Substitutions in a minibinder against a Methanospirillum stamsii nucleotidyltransferase domain protein

The target is a nucleotidyltransferase domain-containing protein from Methanospirillum stamsii.

Target sequence: MNAINSFVQEITQKYPDKINNVIIYGSVARGEDTRESDVDLLITGKLDDWRFERELINIAFDIGLENGVYLSVKYLPQDRFAKAGSFSFFRTVSEEGVFVVSK

Starting binder: MSEIEKLAIEIVKEAFKNPLVEKLEIRVFKFKNGIYQIQILFKKKEGLSEEEILEFEDIKFLIQDAKLTGKNEEEAIEALKKLLELIKEAQ

The predicted pose of the binder on its target:
Amino acid sequence: MNAINSFVQEITQKYPDKINNVIIYGSVARGEDTRESDVDLLITGKLDDWRFERELINIAFDIGLENGVYLSVKYLPQDRFAKAGSFSFFRTVSEEGVFVVSK
Amino acid sequence: MSEIEKLAIEIVKEAFKNPLVEKLEIRVFKFKNGIYQIQILFKKKEGLSEEEILEFEDIKFLIQDAKLTGKNEEEAIEALKKLLELIKEAQ
């Protein structure tokens, strides 16, 4: 949780009006995680911009390195997340995800 | 050229067979403790239809969900081989 809280704090401070959701999914969300498990995160936000996605991944990498954990970040614009219920991946995230940020 | 570099080039060539992809970035990180991590990022072409954007995102997330870590160089090479296989299957 410390790495996730640090990541959320940094991205919401750096991009205060551009982040909609931060969602934990995968083994951590299911309570099946081990010390060696990756932390799977889906970020939704207002920008449809490859450079913004790259920046979120870069921030997650640096924070994960500092905390000895891999933060696996995926990004989807919020308007497509709202429509994404037919994807098997996005259905799984919608059903089992733990929302850490919801704006 | 190292085997990692050769595989990265093959991954790039294979990924560009997808007509929806404009650019990609593949990153290989080697940590002090010998662990490797691999990331792949995709940029879609401009002007895609809504259906094409959804297809692009489905493929992107499928590929990006692969386990792309290795505790040494040999495992990193294996992870890159699996990534290449996924990209070929997604075509």

All structures and binding outcomes here come from computer prediction, and none is measured.

The first variant carries L41Y and is expected to be a weaker binder than the starting design, which remains the incumbent. On the binder's second strand, Leu41 rests against the target's helical Arg54 and Ile57. Tyrosine also reaches target Trp50 and Glu53, but binder Arg27 loses its hydrogen bond to target Asn58, and binder Phe29 leaves target Phe61. The larger ring may shift how the sheet sits on this helix.

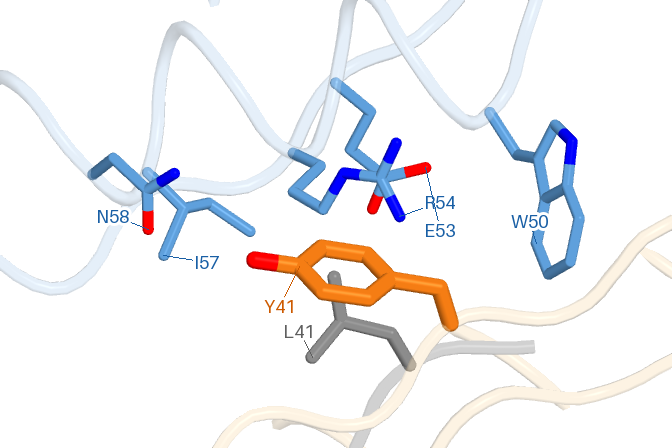
L41Y beside target Trp50, Glu53, Arg54, Ile57 and Asn58, with the old side chain gray, the new one orange and target residues blue. These views use one predicted model apiece and draw its polar contacts as dashes; the description keeps to bonds found in a majority of the models.

With K43L and K60R together, predicted affinity decreases, and neither is kept. Leucine on the second strand lies against target Trp50 just as lysine did. Arginine on the second helix keeps the salt bridge to target Glu53 and adds a hydrogen bond to the backbone of target Tyr75. Meanwhile, binder Lys44 loses its salt bridge to target Asp48, a possible cost that cannot be assigned to either substitution alone.

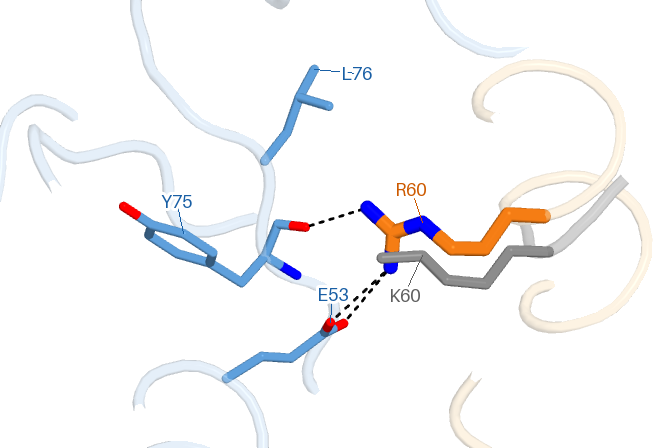
K60R with target Glu53, Tyr75 and Leu76.

Pairing L41W with E57P gives what is expected to be a much weaker binder, so the incumbent stays. The model cannot place this variant on the target reliably. Tryptophan may crowd the spot against target Arg54 and Ile57. Proline cannot form the salt bridge that binder Glu57 makes with target Arg80, and it lacks the amide hydrogen needed within a helix. Either change could be responsible.

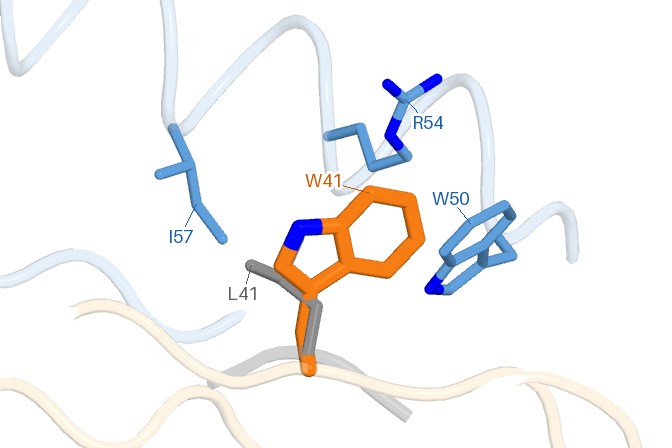
L41W near target Trp50, Arg54 and Ile57, with the variant laid onto the earlier design's pose.

Predicted affinity increases with F31R and L68M, and this variant becomes the incumbent. Phe31, on the binder's first strand, lay against target Phe61 and Leu65. Arginine keeps the Leu65 contact and donates hydrogen bonds to the backbone of target Gly64 and Val69, where the helix gives way to a loop. Exposed carbonyls in such places suit a long, positively charged side chain. Binder loop position 68 has no lasting target contact before or after, so arginine is the likelier contributor, though it is not tested alone.

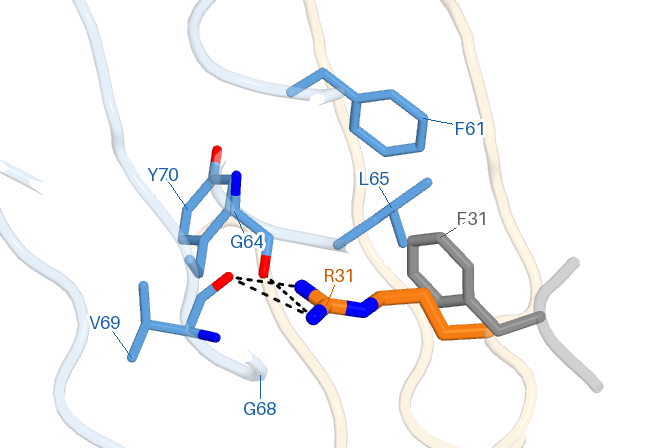
F31R among target Phe61, Gly64, Leu65, Gly68, Val69 and Tyr70.

Combining R31Q, Q37E and F61Y leaves predicted affinity about the same, and the incumbent is retained. Binder Gln31 stays against target Leu65 but gives up arginine's backbone hydrogen bonds. Glu37, on the second strand, adds contact with target Tyr70. On the second helix, Tyr61 occupies much the same patch as phenylalanine, against target Lys74, Leu76, Phe89 and Phe90, and hydrogen bonds to the backbone of target Tyr75. Gains and losses may cancel.

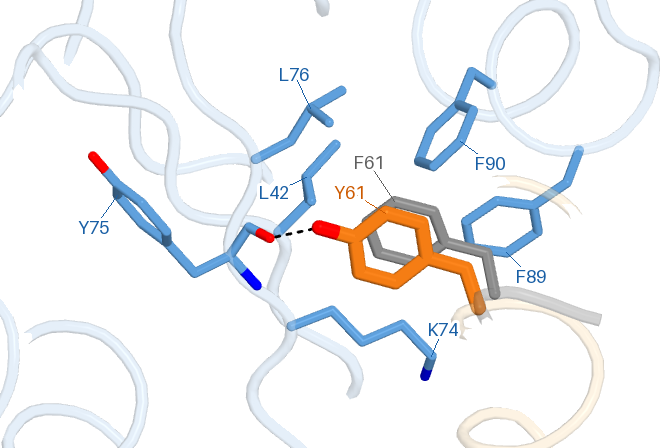
F61Y with target Leu42, Lys74, Tyr75, Leu76, Phe89 and Phe90.

A variant with R31W, L41V and E57D is expected to bind about as well as the incumbent and does not replace it. Tryptophan trades arginine's hydrogen bonds for packing against target Phe61, while still touching target Leu65. Valine preserves leucine's contacts with target Trp50, Glu53 and Arg54, and aspartate still pairs with target Arg80. Shorter side chains thus appear able to do the same jobs at binder positions 41 and 57.

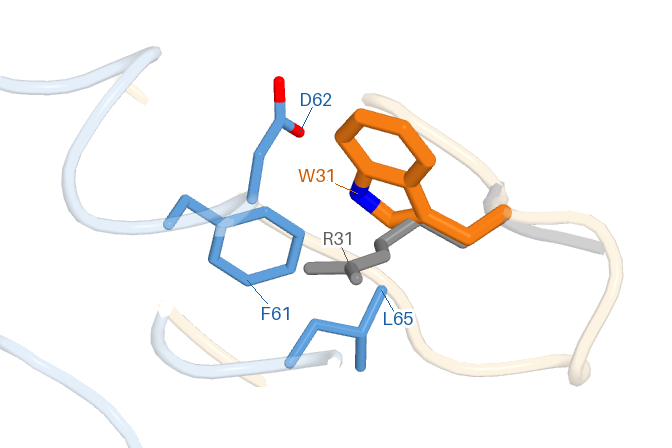
R31W beside target Phe61, Asp62 and Leu65, with the old binder laid onto the new pose.

E25S with D58P decreases predicted affinity, and both are dropped. On the first strand, serine still touches target Trp50 but lacks the charge and reach for glutamate's salt bridge to target Arg54. Proline retains aspartate's contact with target Phe87, yet may distort the second helix, where binder Glu50 loses its salt bridge to target Lys83. The two effects cannot be separated.

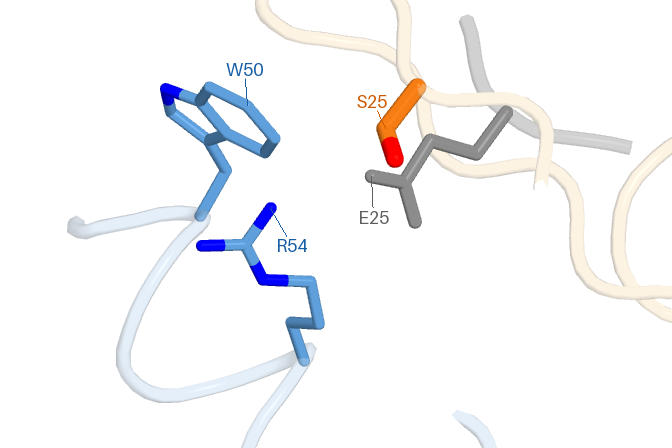
E25S with target Trp50 and Arg54.

The variant bearing K44R and K60R is expected to be a weaker binder and is set aside. Both arginines reproduce the lysine contacts. Binder position 44, on the second strand, pairs with target Asp48 and sits near the like-charged Arg80, while position 60 bonds to target Glu53 and the Tyr75 backbone. However, binder Glu57 loses its salt bridge to target Arg80. K60R appears in both weaker lysine-swapping variants, which suggests that its bulkier tip fits poorly without proving it.

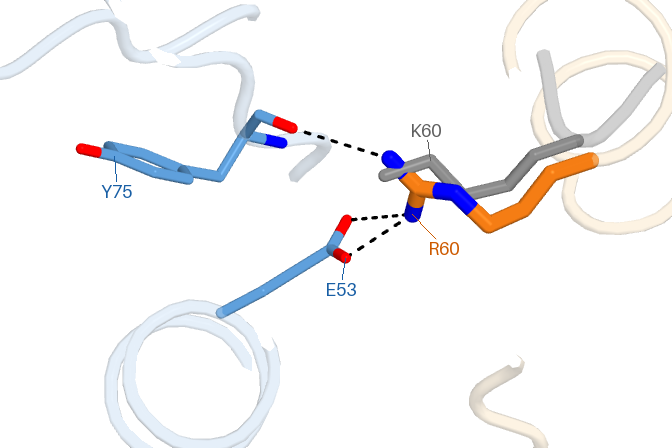
K60R with target Glu53 and Tyr75.

Bringing together F29G, L41V and D58E increases predicted affinity, making this the new incumbent. Glycine removes the first-strand ring that lay on target Phe61, leaving only a glancing contact. Binder Arg27 now lies against that residue and forms a salt bridge with target Asp62, perhaps using the vacated space. Binder Val41 sits against target Glu53, Arg54 and Ile57, and Glu58 keeps the contact with target Phe87. Less bulk may let the sheet settle better, but no single substitution can take the credit.

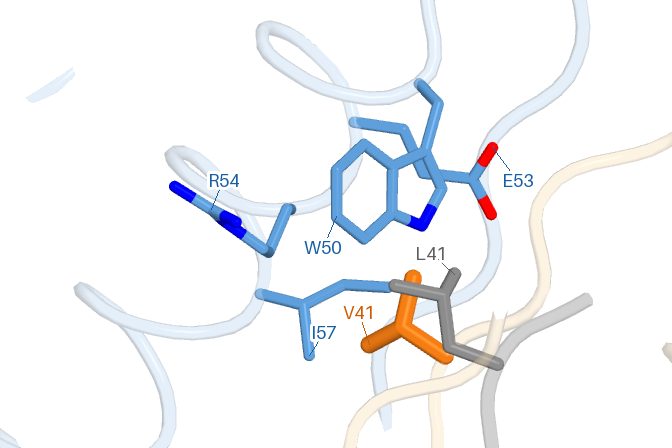
L41V with target Trp50, Glu53, Arg54 and Ile57.

Predicted affinity decreases when R31Q, Q39P and M68K are combined, so none carries forward. Gln31 still hydrogen bonds to the target's loop, at Val69 in place of Gly68. Pro39 stays against target Ile57 and Phe61 but loses glutamine's hydrogen bond to the Ile57 backbone, and proline tends to disrupt a strand. Binder Met68 rests on target Tyr70 in the incumbent, whereas lysine only grazes it. Since R31Q also appeared in a neutral variant, the other two substitutions are the stronger suspects.

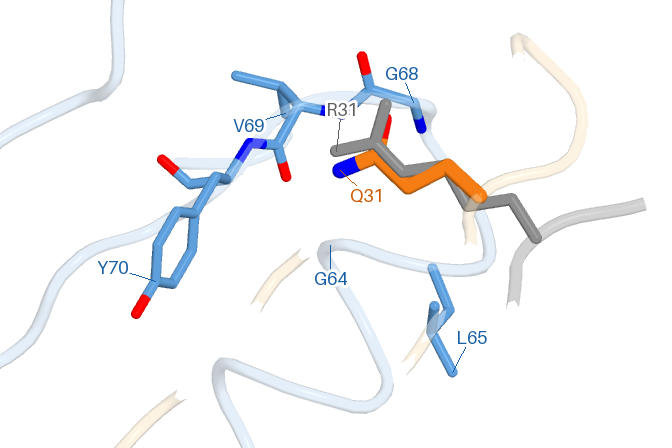
R31Q beside target Gly64, Leu65, Gly68, Val69 and Tyr70.

K44Q plus K60Y is expected to make a far weaker binder, and the incumbent stands. Neither new side chain holds a lasting contact with the target. The salt bridges to target Asp48 and Glu53 disappear, along with the hydrogen bond from position 60 to the target's Tyr75 backbone. Positive charge probably matters here, although the arginine variants suggest that charge alone is not enough.

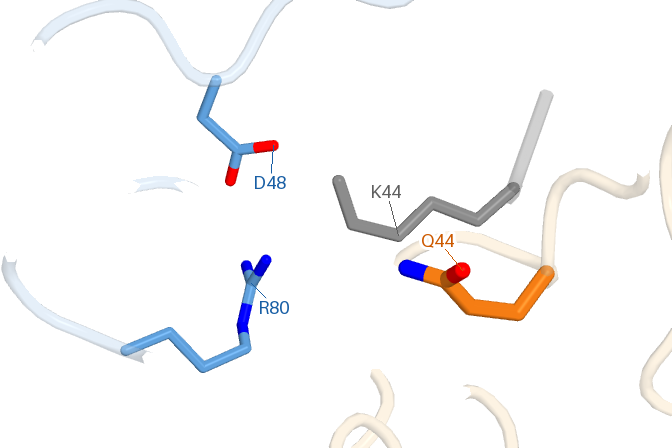
K44Q with target Asp48 and Arg80.

With F42Y and T69E, predicted affinity decreases sharply, and both are discarded. On the second strand, Tyr42 makes a backbone hydrogen bond to target Trp50, which phenylalanine hardly touched. In the binder's loop, Glu69 lies against target Tyr70 as threonine did. Elsewhere, binder Lys60 loses its bond to the target's Tyr75 backbone, but these modest contact changes do not explain so large a drop.

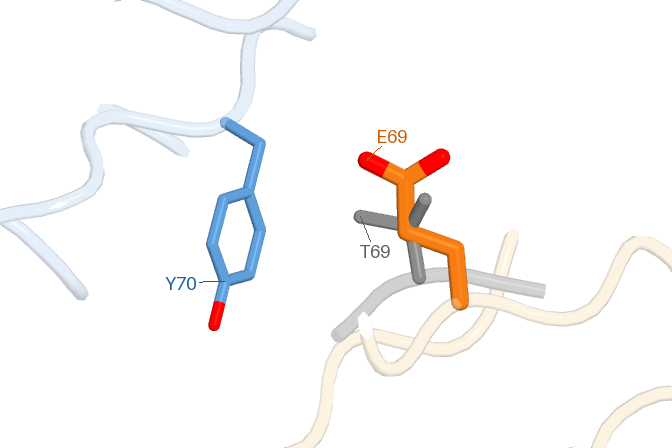
T69E with target Tyr70.

V12K alone yields what is expected to be a stronger binder, and it becomes the incumbent. Position 12, in the binder's first helix, has no persistent target contact with either side chain. Binder Gln64 gains contact with target Lys74 and Glu25 with target Trp50, while binder Arg27 lets go of target Asn58. The effect is presumably indirect, and the contacts offer no clear reason for it.

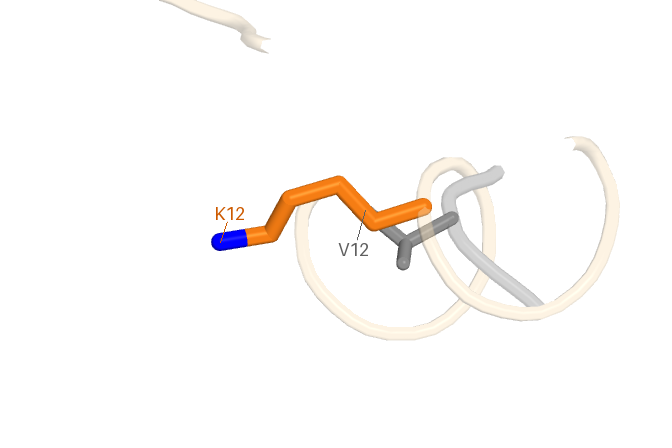
V12K, with no target residue close enough to be drawn.

Predicted affinity is essentially unchanged by K43V, which is not adopted. Valine lies against target Trp50 as lysine did, though binder Glu25 loses its contact with that ring. Position 43 seems to contribute through its hydrocarbon portion, with little need for the charge.

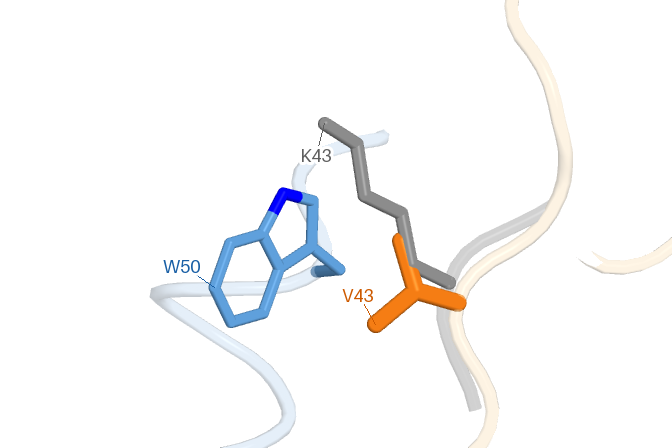
K43V with target Trp50.

The I40V variant is expected to bind about as strongly as the incumbent, so isoleucine stays. Either side chain at this second-strand position only brushes target Ile57, and both suit a strand. Binder Gln64 loses contact with target Lys74 at no apparent cost.

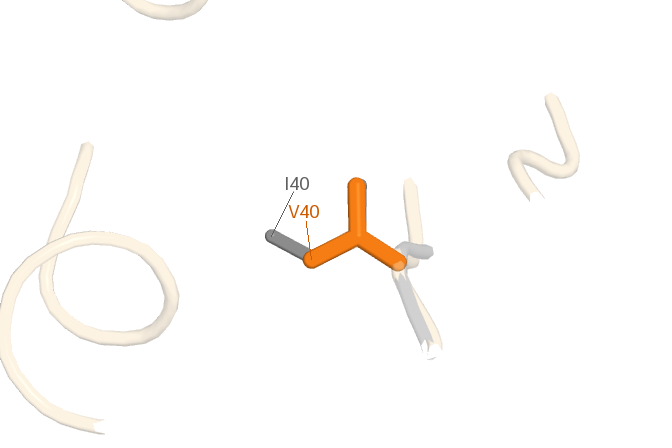
I40V, with no target residue near enough to be drawn.

R27V, R31D and E57Q together leave predicted affinity about level, and the incumbent is kept. Val27 still touches target Phe61 but cannot pair with Asp62. Asp31 stays against target Leu65 and Gly68 without arginine's hydrogen bond, and Gln57 keeps target Leu76 while losing Arg80. New contacts from binder Lys32, including a backbone-to-backbone hydrogen bond with target Leu65, may compensate. The lost polar interactions therefore look replaceable.

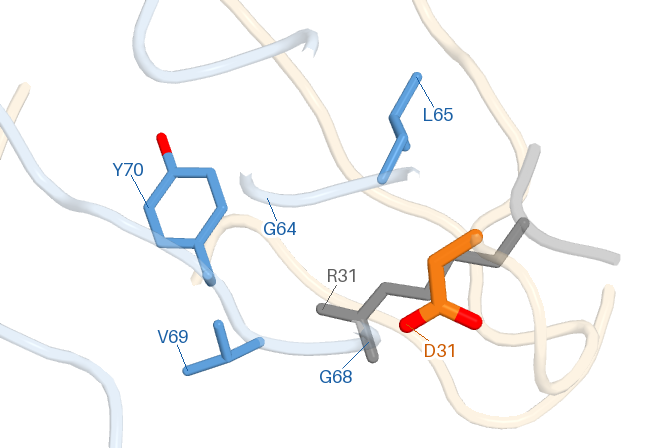
R31D beside target Gly64, Leu65, Gly68, Val69 and Tyr70.

The best design overall carries V12K, F29G, F31R, L41V, D58E and L68M. It is expected to be a much stronger binder than the starting design, and its interface is predicted with confidence.

Final binder: MSEIEKLAIEIKKEAFKNPLVEKLEIRVGKRKNGIYQIQIVFKKKEGLSEEEILEFEEIKFLIQDAKMTGKNEEEAIEALKKLLELIKEAQ

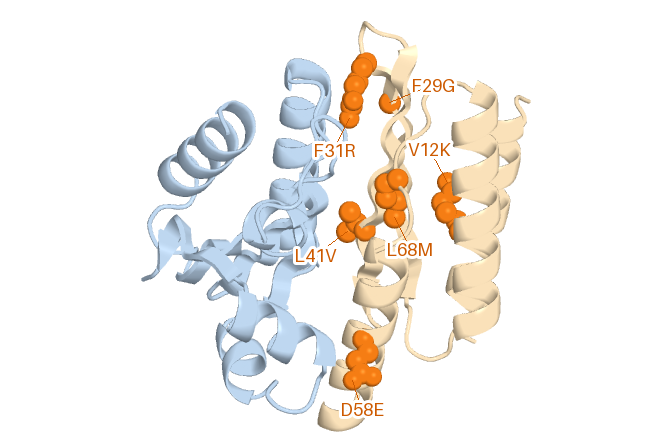
The whole final complex, with the target pale blue, the binder pale orange and side chains that differ from the start shown as orange spheres.

The predictions favor a binder whose sheet lies closely along the target helix running from Trp50 to Leu65. That means a compact hydrophobic residue such as valine at binder position 41 and room at position 29, with Gln37 and Gln39 supplying packing and hydrogen bonds. Arg27 and Arg31 reach target Asp62 and the loop backbone, though both tolerate replacement in some combinations. On the second helix, an aromatic residue at position 61 covers target Leu76, Phe89 and Phe90, while binder Met68 and Thr69 rest on target Tyr70 nearby.

The favored charge pattern keeps binder Lys44 and Lys60 opposite target Asp48 and Glu53, and binder Glu25 opposite target Arg54. Acidic residues at binder positions 57 and 65 meet target Arg80 and Lys74, although the charge at 57 appears dispensable and that at 65 is untested. Lys12 is favored despite lying outside the interface. The predictions argue against large aromatics at position 41, replacing Lys44 or Lys60 even with arginine, and combining F42Y with T69E. They also disfavor proline in the contacting strand and helix, with the caveat that each proline was tried alongside other substitutions.